The nanobody covers a patch of AlpA, a phage transcriptional regulator from Pseudomonadota, where a helix runs out into a short loop beside the face of another helix. Aromatic and small nonpolar side chains lie there among glutamates and arginines.

Target sequence: MRRTIRRHQLREMVPLADTTIYDMEQRGEFPQRFYLTSRCVVWDLSEVEAWLEERRRASRAKAVKRAPIPDVQLRKTRPIKHPARA

Starting nanobody: AVQLQASGGGFVQPGGSLRLSCAASGFPISRSSLGWFRQAPGKEREFVSAISNNGGTTYYADSVKGRFTISRDNSKNTVYLQMNSLRAEDTATYYCARFMFLHEGSVYSVSIVGVWGQGTQVTVSS

Folding the sequences together gives this model.
């Protein structure tokens, strides 16, 4: 059975301002809320969990790219030793 | 019931063109981000193109940029993929998809697809 969560549950899982979540939603960058009744707005729990997992994946990808990689195995030119100008 | 019906596939020679259609039912496409994935035999399903819920942003896989164009017609509740300059490597089953969410860093993953349509076959051969 699919589980839905209300705003206060969402804020515990996704500690962002309501306006930030609204703006992301309007750009299609966050799961769309839907109405259970005219006065009850919910999100699909599985969709929010997928969003969180994607954010974790993106964060790990950035961390890996920030680490420099030594280029010593790919040397194509030999070091040239010249006497220092005198 | 929410459904996506892809059509427009067929046989075409290299350099030819096809237009795929994805007719949506059970929801308005004006509130949804939609797109296309494809799967060649023996390969994983891969991202092709997407269009955001407001139509303001389009995304393309590098392999199709400049050749494929995604568009939508809200009055027909339909998304289109215009495929020009087709190549043998474009041969695949093409699937229409509705995304749970989209952003630039995640558009390539099947894990963000909430609804899949039926596939339509595109075969590019001499």
């Amino acid at each position: 059975m699919r589980r839905t969560i209300r705003r206060h549950q969402l804020r515990e899982m996704v500690p962002l301002a309501d306006t930030t979540i609204y703006d992301m939603e309007q750009r299609g960058e966050f799961p769309q809320r839907f109405y259970l009744t005219s006065r009850c707005v919910v999100w699909d729990l599985s969709e929010v969990e997928a969003w969180l997992e994607e954010r974790r994946r993106a964060s790990r990808a950035k961390a890996v790219k920030r680490a420099p990689i030594p280029d010593v195995q790919l040397r194509k030119t030999r070091p040239i030793k010249h006497p220092a100008r005198a | 019931a929410v459904q996506l019906q892809a059509s427009g596939g067929g046989f075409v020679q290299p350099g030819g063109s096809l237009r795929l259609s994805c007719a949506a039912s059970g929801f308005p496409i004006s509130r949804s981000s939609l797109g296309w994935f494809r799967q060649a035999p023996g390969k994983e399903r891969e991202f092709v193109s997407a269009i955001s819920n407001n139509g303001g942003t389009t995304y393309y896989a590098d392999s199709v940029k400049g050749r494929f164009t995604i568009s939508r017609d809200n009055s027909k509740n339909t998304v289109y993929l215009q495929m020009n300059s087709l190549r043998a490597e474009d041969t695949a089953t093409y699937y229409c998809a509705r995304f749970m969410f989209l952003h630039e860093g995640s558009v390539y993953s099947v894990s963000i697809v909430g609804v899949w349509g039926q596939g339509t076959q595109v075969t590019v051969s001499s």

All structures and binding outcomes here are computational estimates, and none has been measured. Residues are numbered sequentially along each chain, not by an antibody scheme, and every mutation is in the binder.

At the start, CDR3 residues Met100 to His103 lie against the target's loop and helix face, while Asn53 in CDR2 reaches the end of the preceding helix. Each variant is built on the current lead and compared with it, beginning with this design.

Phe101→Tyr adds a hydroxyl to a CDR3 ring that rests against target Glu29, Phe30 and Pro31 in the loop and Ala50, Trp51 and Glu54 in the helix. The variant scores far below the start. No reliable binding pose emerges, possibly because the site has neither room nor a hydrogen-bond partner for the hydroxyl.

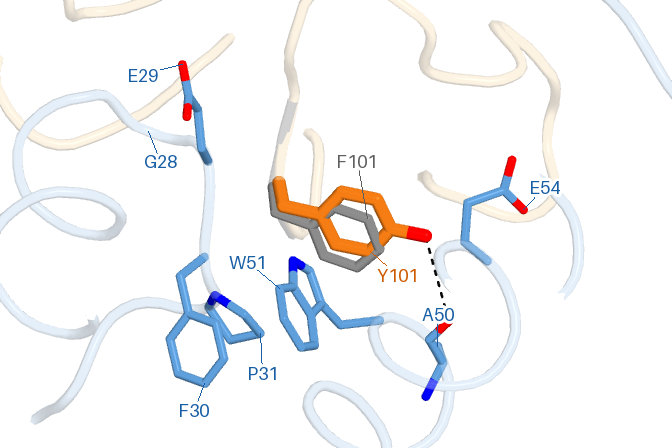
Phe101→Tyr, with the old side chain in gray, the new one in orange and target residues including Phe30, Pro31 and Trp51 in blue. Throughout, dashed lines are the polar contacts of just the one model drawn; the description keeps to bonds found in a majority of the models.

Leu102→Arg changes a CDR3 residue whose backbone hydrogen-bonds to that of target Gly28. The calculation disfavors it. Arginine keeps that bond and adds another to the backbone of target Arg27, but the binder shifts. A long, charged side chain may be hard to accommodate without disturbing neighboring contacts.

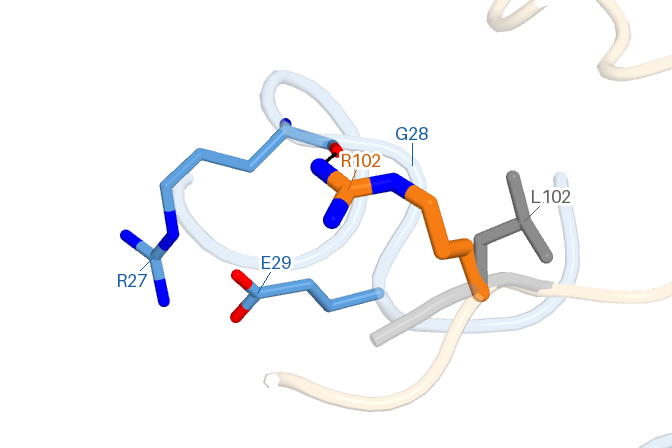
Leu102→Arg beside target Arg27, Gly28 and Glu29.

In CDR2, Asn53→Leu replaces an amide that hydrogen-bonds to the backbone of target Gln26. This variant scores above the start and becomes the current lead. Leucine gives up the bond and lies against target Gly28, while binder His103 gains contact with target Arg55. Glycine leaves the loop backbone exposed, and covering it with a nonpolar group may be worth more than the lost bond.

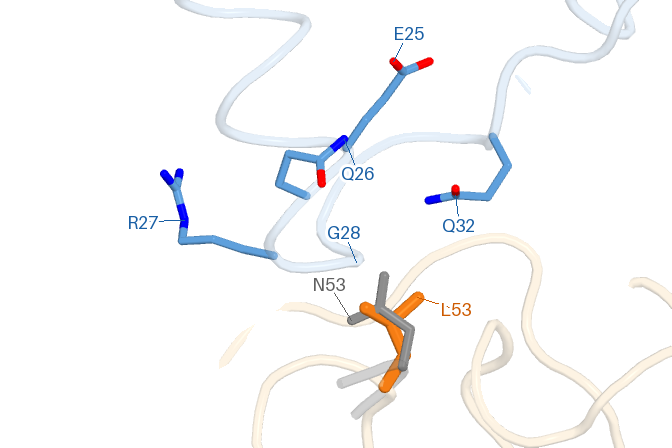
Asn53→Leu near target Gln26, Gly28 and Gln32.

Ser33→Asn + Met100→Ala + Ile112→Val spans CDR1 and CDR3. Ser33 has no consistent target contact, Met100 leans on target Glu47 and Ala50, and Ile112 grazes target Glu54. The combination is favored by the calculation, and all three mutations are carried forward.

Asn33 now sits against target Gly28 and hydrogen-bonds to its backbone. Ala100 retains contact with target Glu47, Val112 settles against target Glu54, and binder His103 loses its interactions with target Arg55. The new bond may secure the loop while the smaller side chains ease the fit to the helix, but their contributions cannot be separated here.

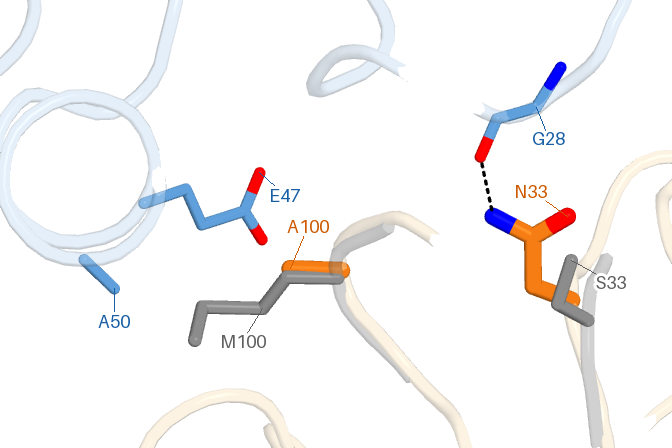
Met100→Ala and Ser33→Asn with target Gly28, Glu47 and Ala50.

Next is Leu53→Phe + Phe101→Leu + Ser111→Thr. In the current lead, Leu53 touches target Gly28 and Gln32, Phe101 bridges loop and helix, and Ser111 in CDR3 just reaches target Ala50. The calculation strongly disfavors the variant and finds no dependable pose. Losing the ring at 101 is a plausible cause, although either accompanying mutation could contribute.

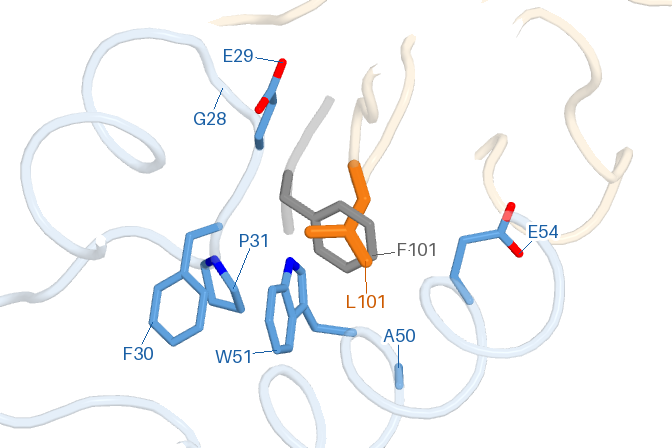
Phe101→Leu among target Phe30, Pro31, Ala50 and Trp51.

Ser109→Tyr enlarges a CDR3 residue that brushes target Glu54 and Arg57. It scores below the current lead. The binder adopts a different pose in which tyrosine has no lasting target contact, suggesting that the ring does not fit the earlier arrangement.

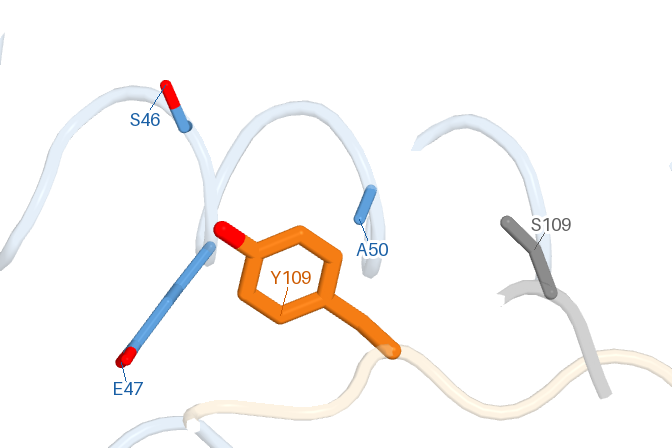
Ser109→Tyr near target Ser46, Glu47 and Ala50, with the old binder laid onto the new pose.

Phe101→Ile puts a branched aliphatic side chain where the ring meets target Phe30, Pro31 and Trp51. The result scores far below the current lead, and the binder cannot be placed with confidence. Hydrophobicity alone seems insufficient, since isoleucine is nonpolar but lacks the reach and flat face of phenylalanine.

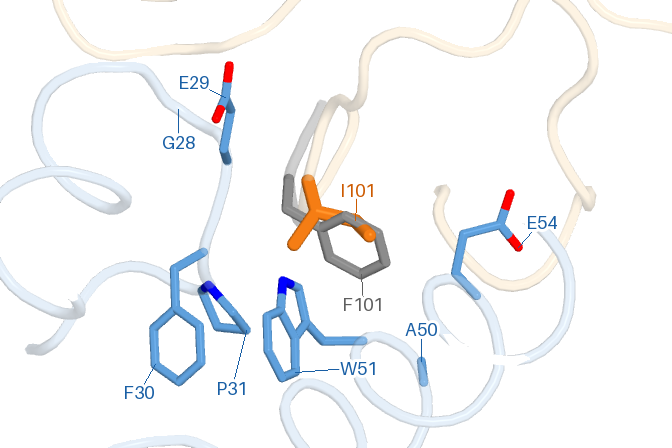
Phe101→Ile with target Phe30, Pro31, Trp51 and Glu54.

Val112→Thr exchanges a methyl for a hydroxyl on the residue lying against target Glu54. This is disfavored by the calculation. Threonine only skims the glutamate, the pose shifts, and the backbone of binder Gly105 gains a hydrogen bond to target Arg57. Because the shapes are so similar, valine's nonpolar surface probably matters, perhaps by covering the carbon portion of the glutamate.

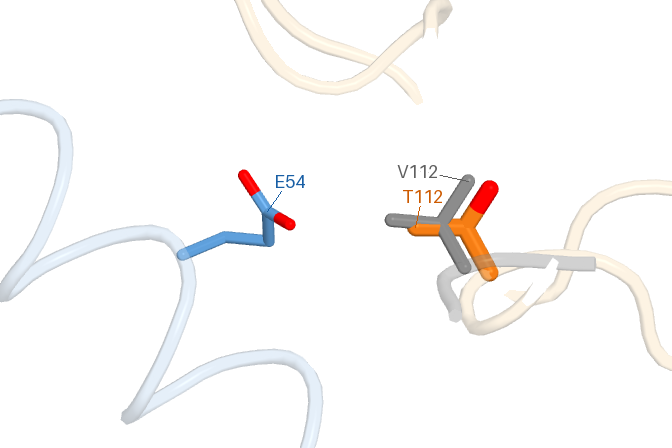
Val112→Thr beside target Glu54.

Leu102→Phe places a ring on the residue that pairs with target Gly28 through its backbone. The variant scores below the current lead. The pairing survives, but binder Asn33 no longer rests against that glycine, and binder His103 loses a hydrogen bond to target Glu54. The added bulk appears to unsettle its neighbors while gaining no contact of its own.

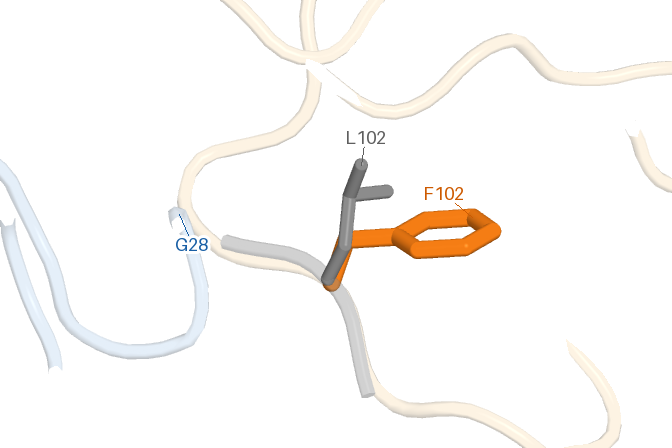
Leu102→Phe next to target Gly28.

Phe101→Trp enlarges the aromatic group between the target's loop and helix. The calculation disfavors it by a wide margin. Tryptophan touches the same target residues, yet binder Asn33 loses its packing against target Gly28, and target Glu54 loses both the hydrogen bond from binder His103 and the packing from binder Val112. The larger ring may prop the surrounding interface apart.

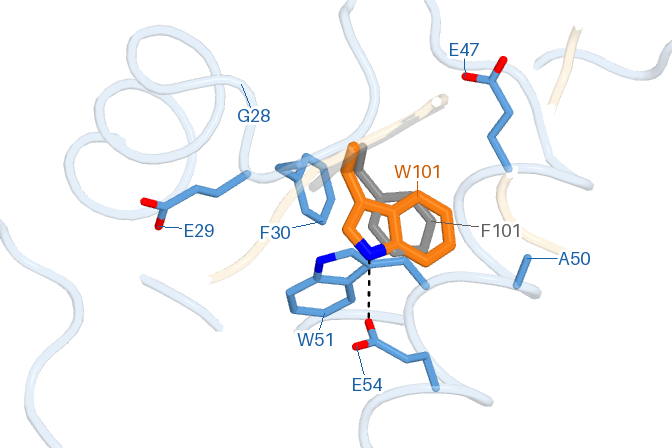
Phe101→Trp among target Phe30, Ala50, Trp51 and Glu54.

Leu102→Thr brings a shorter, hydroxyl-bearing side chain to the backbone pairing with target Gly28. It scores above the current lead and replaces it. The pairing remains, and the threonine side chain also hydrogen-bonds to the glycine's backbone. This probably reinforces the existing contact without the bulk of arginine or phenylalanine.

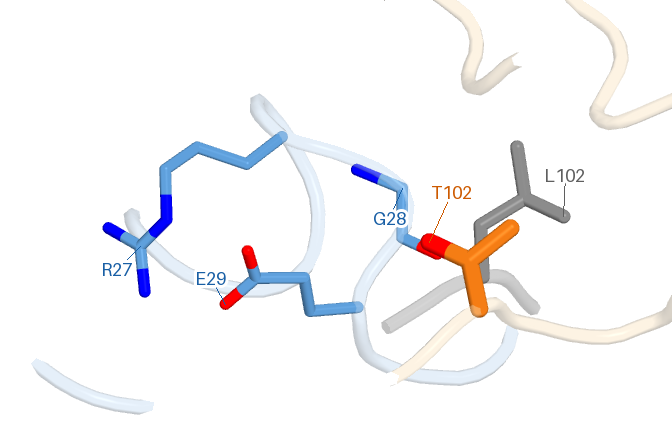
Leu102→Thr alongside target Arg27, Gly28 and Glu29.

Ser52→Tyr + Leu53→Ile + Ser109→Leu alters CDR2 and CDR3. Ser52 lightly touches target Arg27, Leu53 covers target Gly28 and Gln32, and the Ser109 backbone now hydrogen-bonds to target Glu54. The set is strongly disfavored by the calculation. In a different pose, Tyr52 finds no stable partner, Ile53 only grazes target Arg27 and Gly28, and Leu109 scarcely reaches target Glu54. Crowding is possible, but no single mutation can be blamed.

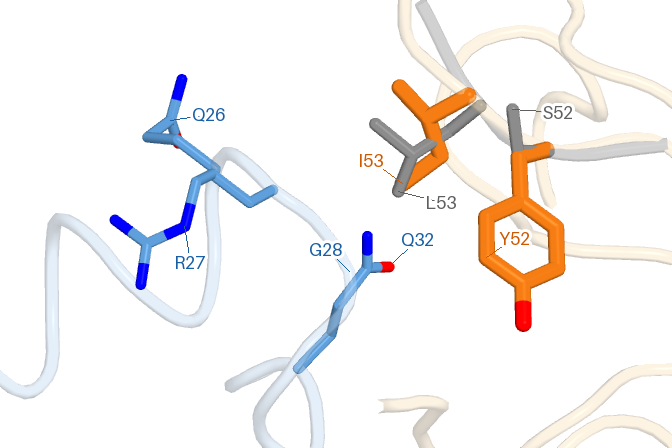
Leu53→Ile and Ser52→Tyr near target Arg27, Gly28 and Gln32, with the old binder laid onto the new pose.

Leu53→Asn + Phe101→Leu + His103→Lys changes the leucine over target Gly28, the ring against target Trp51, and the histidine that touches and hydrogen-bonds to target Glu54. This variant scores far below the current lead. With no trustworthy pose, new contacts cannot be assigned. Both variants containing Leu101 fare this way, which casts suspicion on that mutation without isolating it.

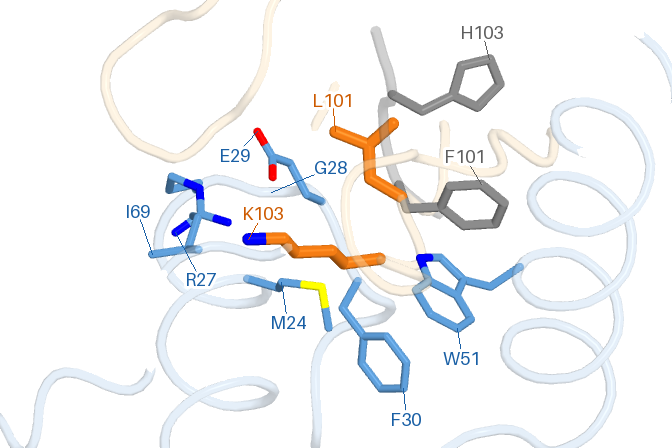
Phe101→Leu and His103→Lys near target Arg27, Glu29, Phe30 and Trp51, with the variant laid onto the earlier design's pose.

Glu104→Tyr removes a negative charge from a CDR3 position with no persistent target contact. The calculation disfavors the change. Tyrosine likewise finds no partner, although binder Ser109 gains a hydrogen bond to target Glu54. The contacts do not explain this result.

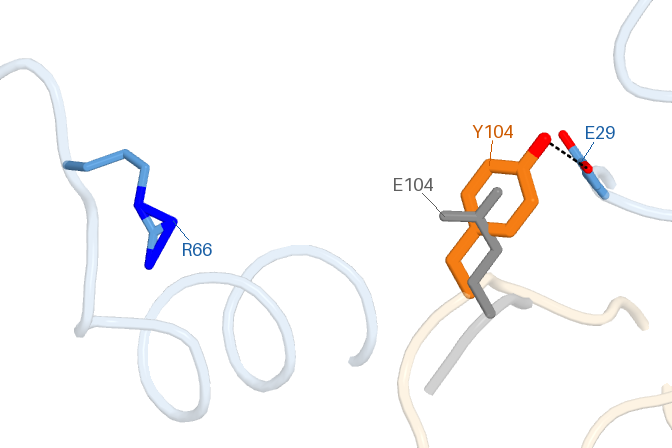
Glu104→Tyr with target Glu29 and Arg66.

Leu53→Gln + Ala100→Ser + Thr102→Leu replaces the leucine against target Gly28 and Gln32, the alanine against target Glu47, and the threonine bonded to target Gly28. Together they score below the current lead. Gln53 hydrogen-bonds to the backbones of target Glu25 and Gln26 and lies along Arg27 and Gly28, while Ser100 bonds to target Glu47. Leu102 keeps only the backbone pairing. The new polar contacts may not repay the cost of shedding water and losing threonine's bond.

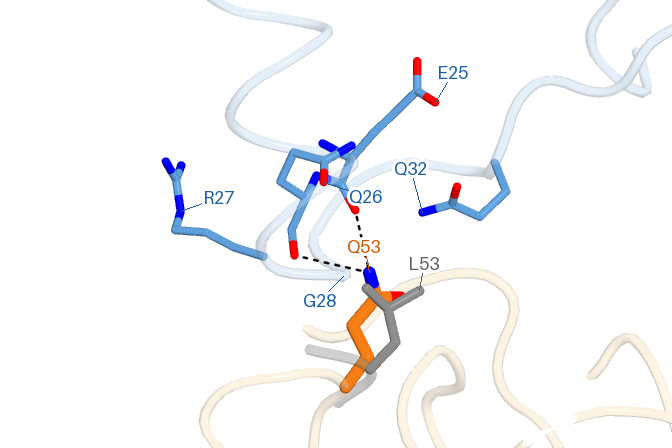
Leu53→Gln beside target Glu25, Gln26, Arg27 and Gly28.

Asn33→Gln lengthens by one methylene the CDR1 side chain that touches target Gly28 and bonds to its backbone. It is heavily disfavored by the calculation. Glutamine makes no sustained target contact, and binder Leu53 trades target Gln32 for Arg27. Hydrogen bonds from binder Asn54 to target Gln26 and from binder His103 to target Glu54 also disappear. The amide is unchanged, so its reach is the likely problem.

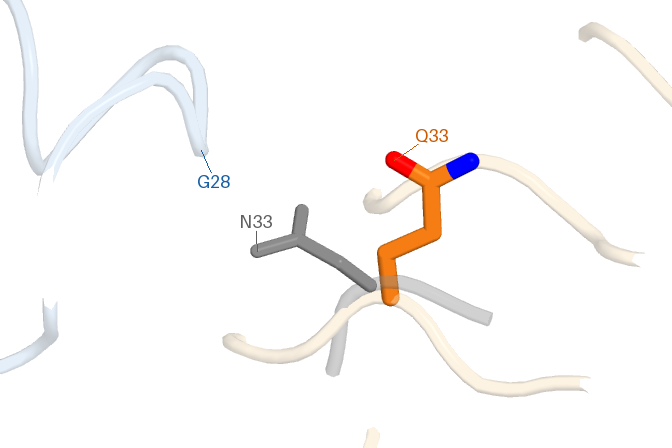
Asn33→Gln next to target Gly28.

Phe101→Gln substitutes a flexible amide for the ring nestled against target Phe30, Pro31, Ala50 and Trp51. The variant scores far below the current lead and yields no convincing pose. A polar side chain is probably a poor match for this largely nonpolar site.

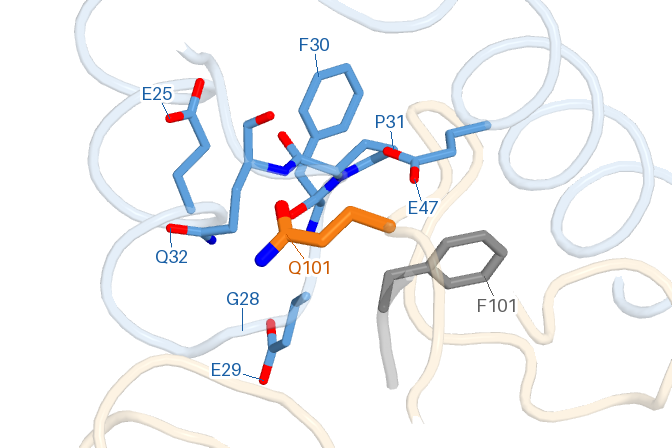
Phe101→Gln near target Glu29, Phe30 and Pro31, with the variant laid onto the earlier design's pose.

Ser111→Tyr introduces a ring where serine makes only glancing contact with target Ala50 and Glu54. The calculation strongly disfavors it, and the binder's placement becomes uncertain. A light contact need not mean spare room, and tyrosine may collide with the helix or distort CDR3.

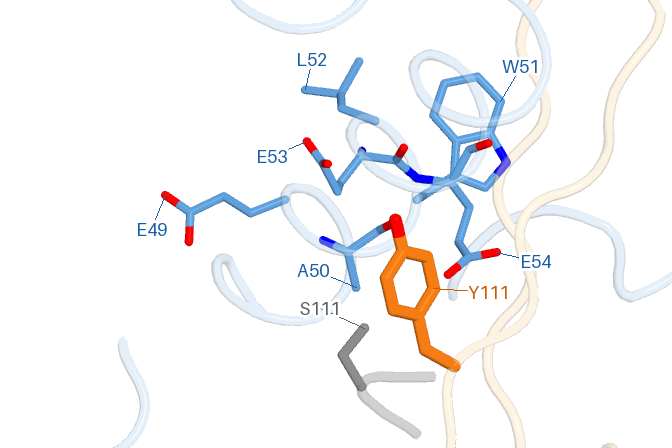
Ser111→Tyr by target Ala50, Glu53 and Glu54, with the variant laid onto the earlier design's pose.

The best design overall carries Ser33→Asn + Asn53→Leu + Met100→Ala + Leu102→Thr + Ile112→Val. It scores far above the start, and its interface is predicted with confidence.

Final nanobody: AVQLQASGGGFVQPGGSLRLSCAASGFPISRSNLGWFRQAPGKEREFVSAISLNGGTTYYADSVKGRFTISRDNSKNTVYLQMNSLRAEDTATYYCARFAFTHEGSVYSVSVVGVWGQGTQVTVSS

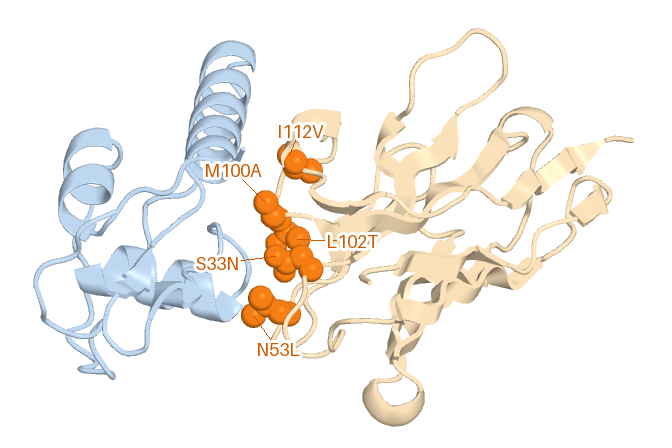
The whole final complex, with the target in pale blue, the binder in pale orange and side chains that differ from the start as orange spheres.

Against this target, the predictions favor phenylalanine at binder position 101, spanning the loop around target Phe30 and the helix around Trp51. They also favor a close fit around target Gly28, with asparagine at 33 and threonine at 102 bonding to its backbone and leucine at 53 supplying nonpolar cover. Along the helix, the preferred design sets alanine at 100 against target Glu47, though that choice is never tested alone. It surrounds target Glu54 with a nonpolar valine at 112 and hydrogen bonds from binder His103 and the Ser109 backbone.

The predictions argue against larger, polar or aliphatic replacements at 101, a longer amide at 33, bulky residues at 102, a hydroxyl at 112, and tyrosine at 104, 109 or 111. Several disfavored variants gain hydrogen bonds, so a new bond is no assurance of better predicted binding. The favored polar additions are short side chains that reach the exposed backbone of the target's loop.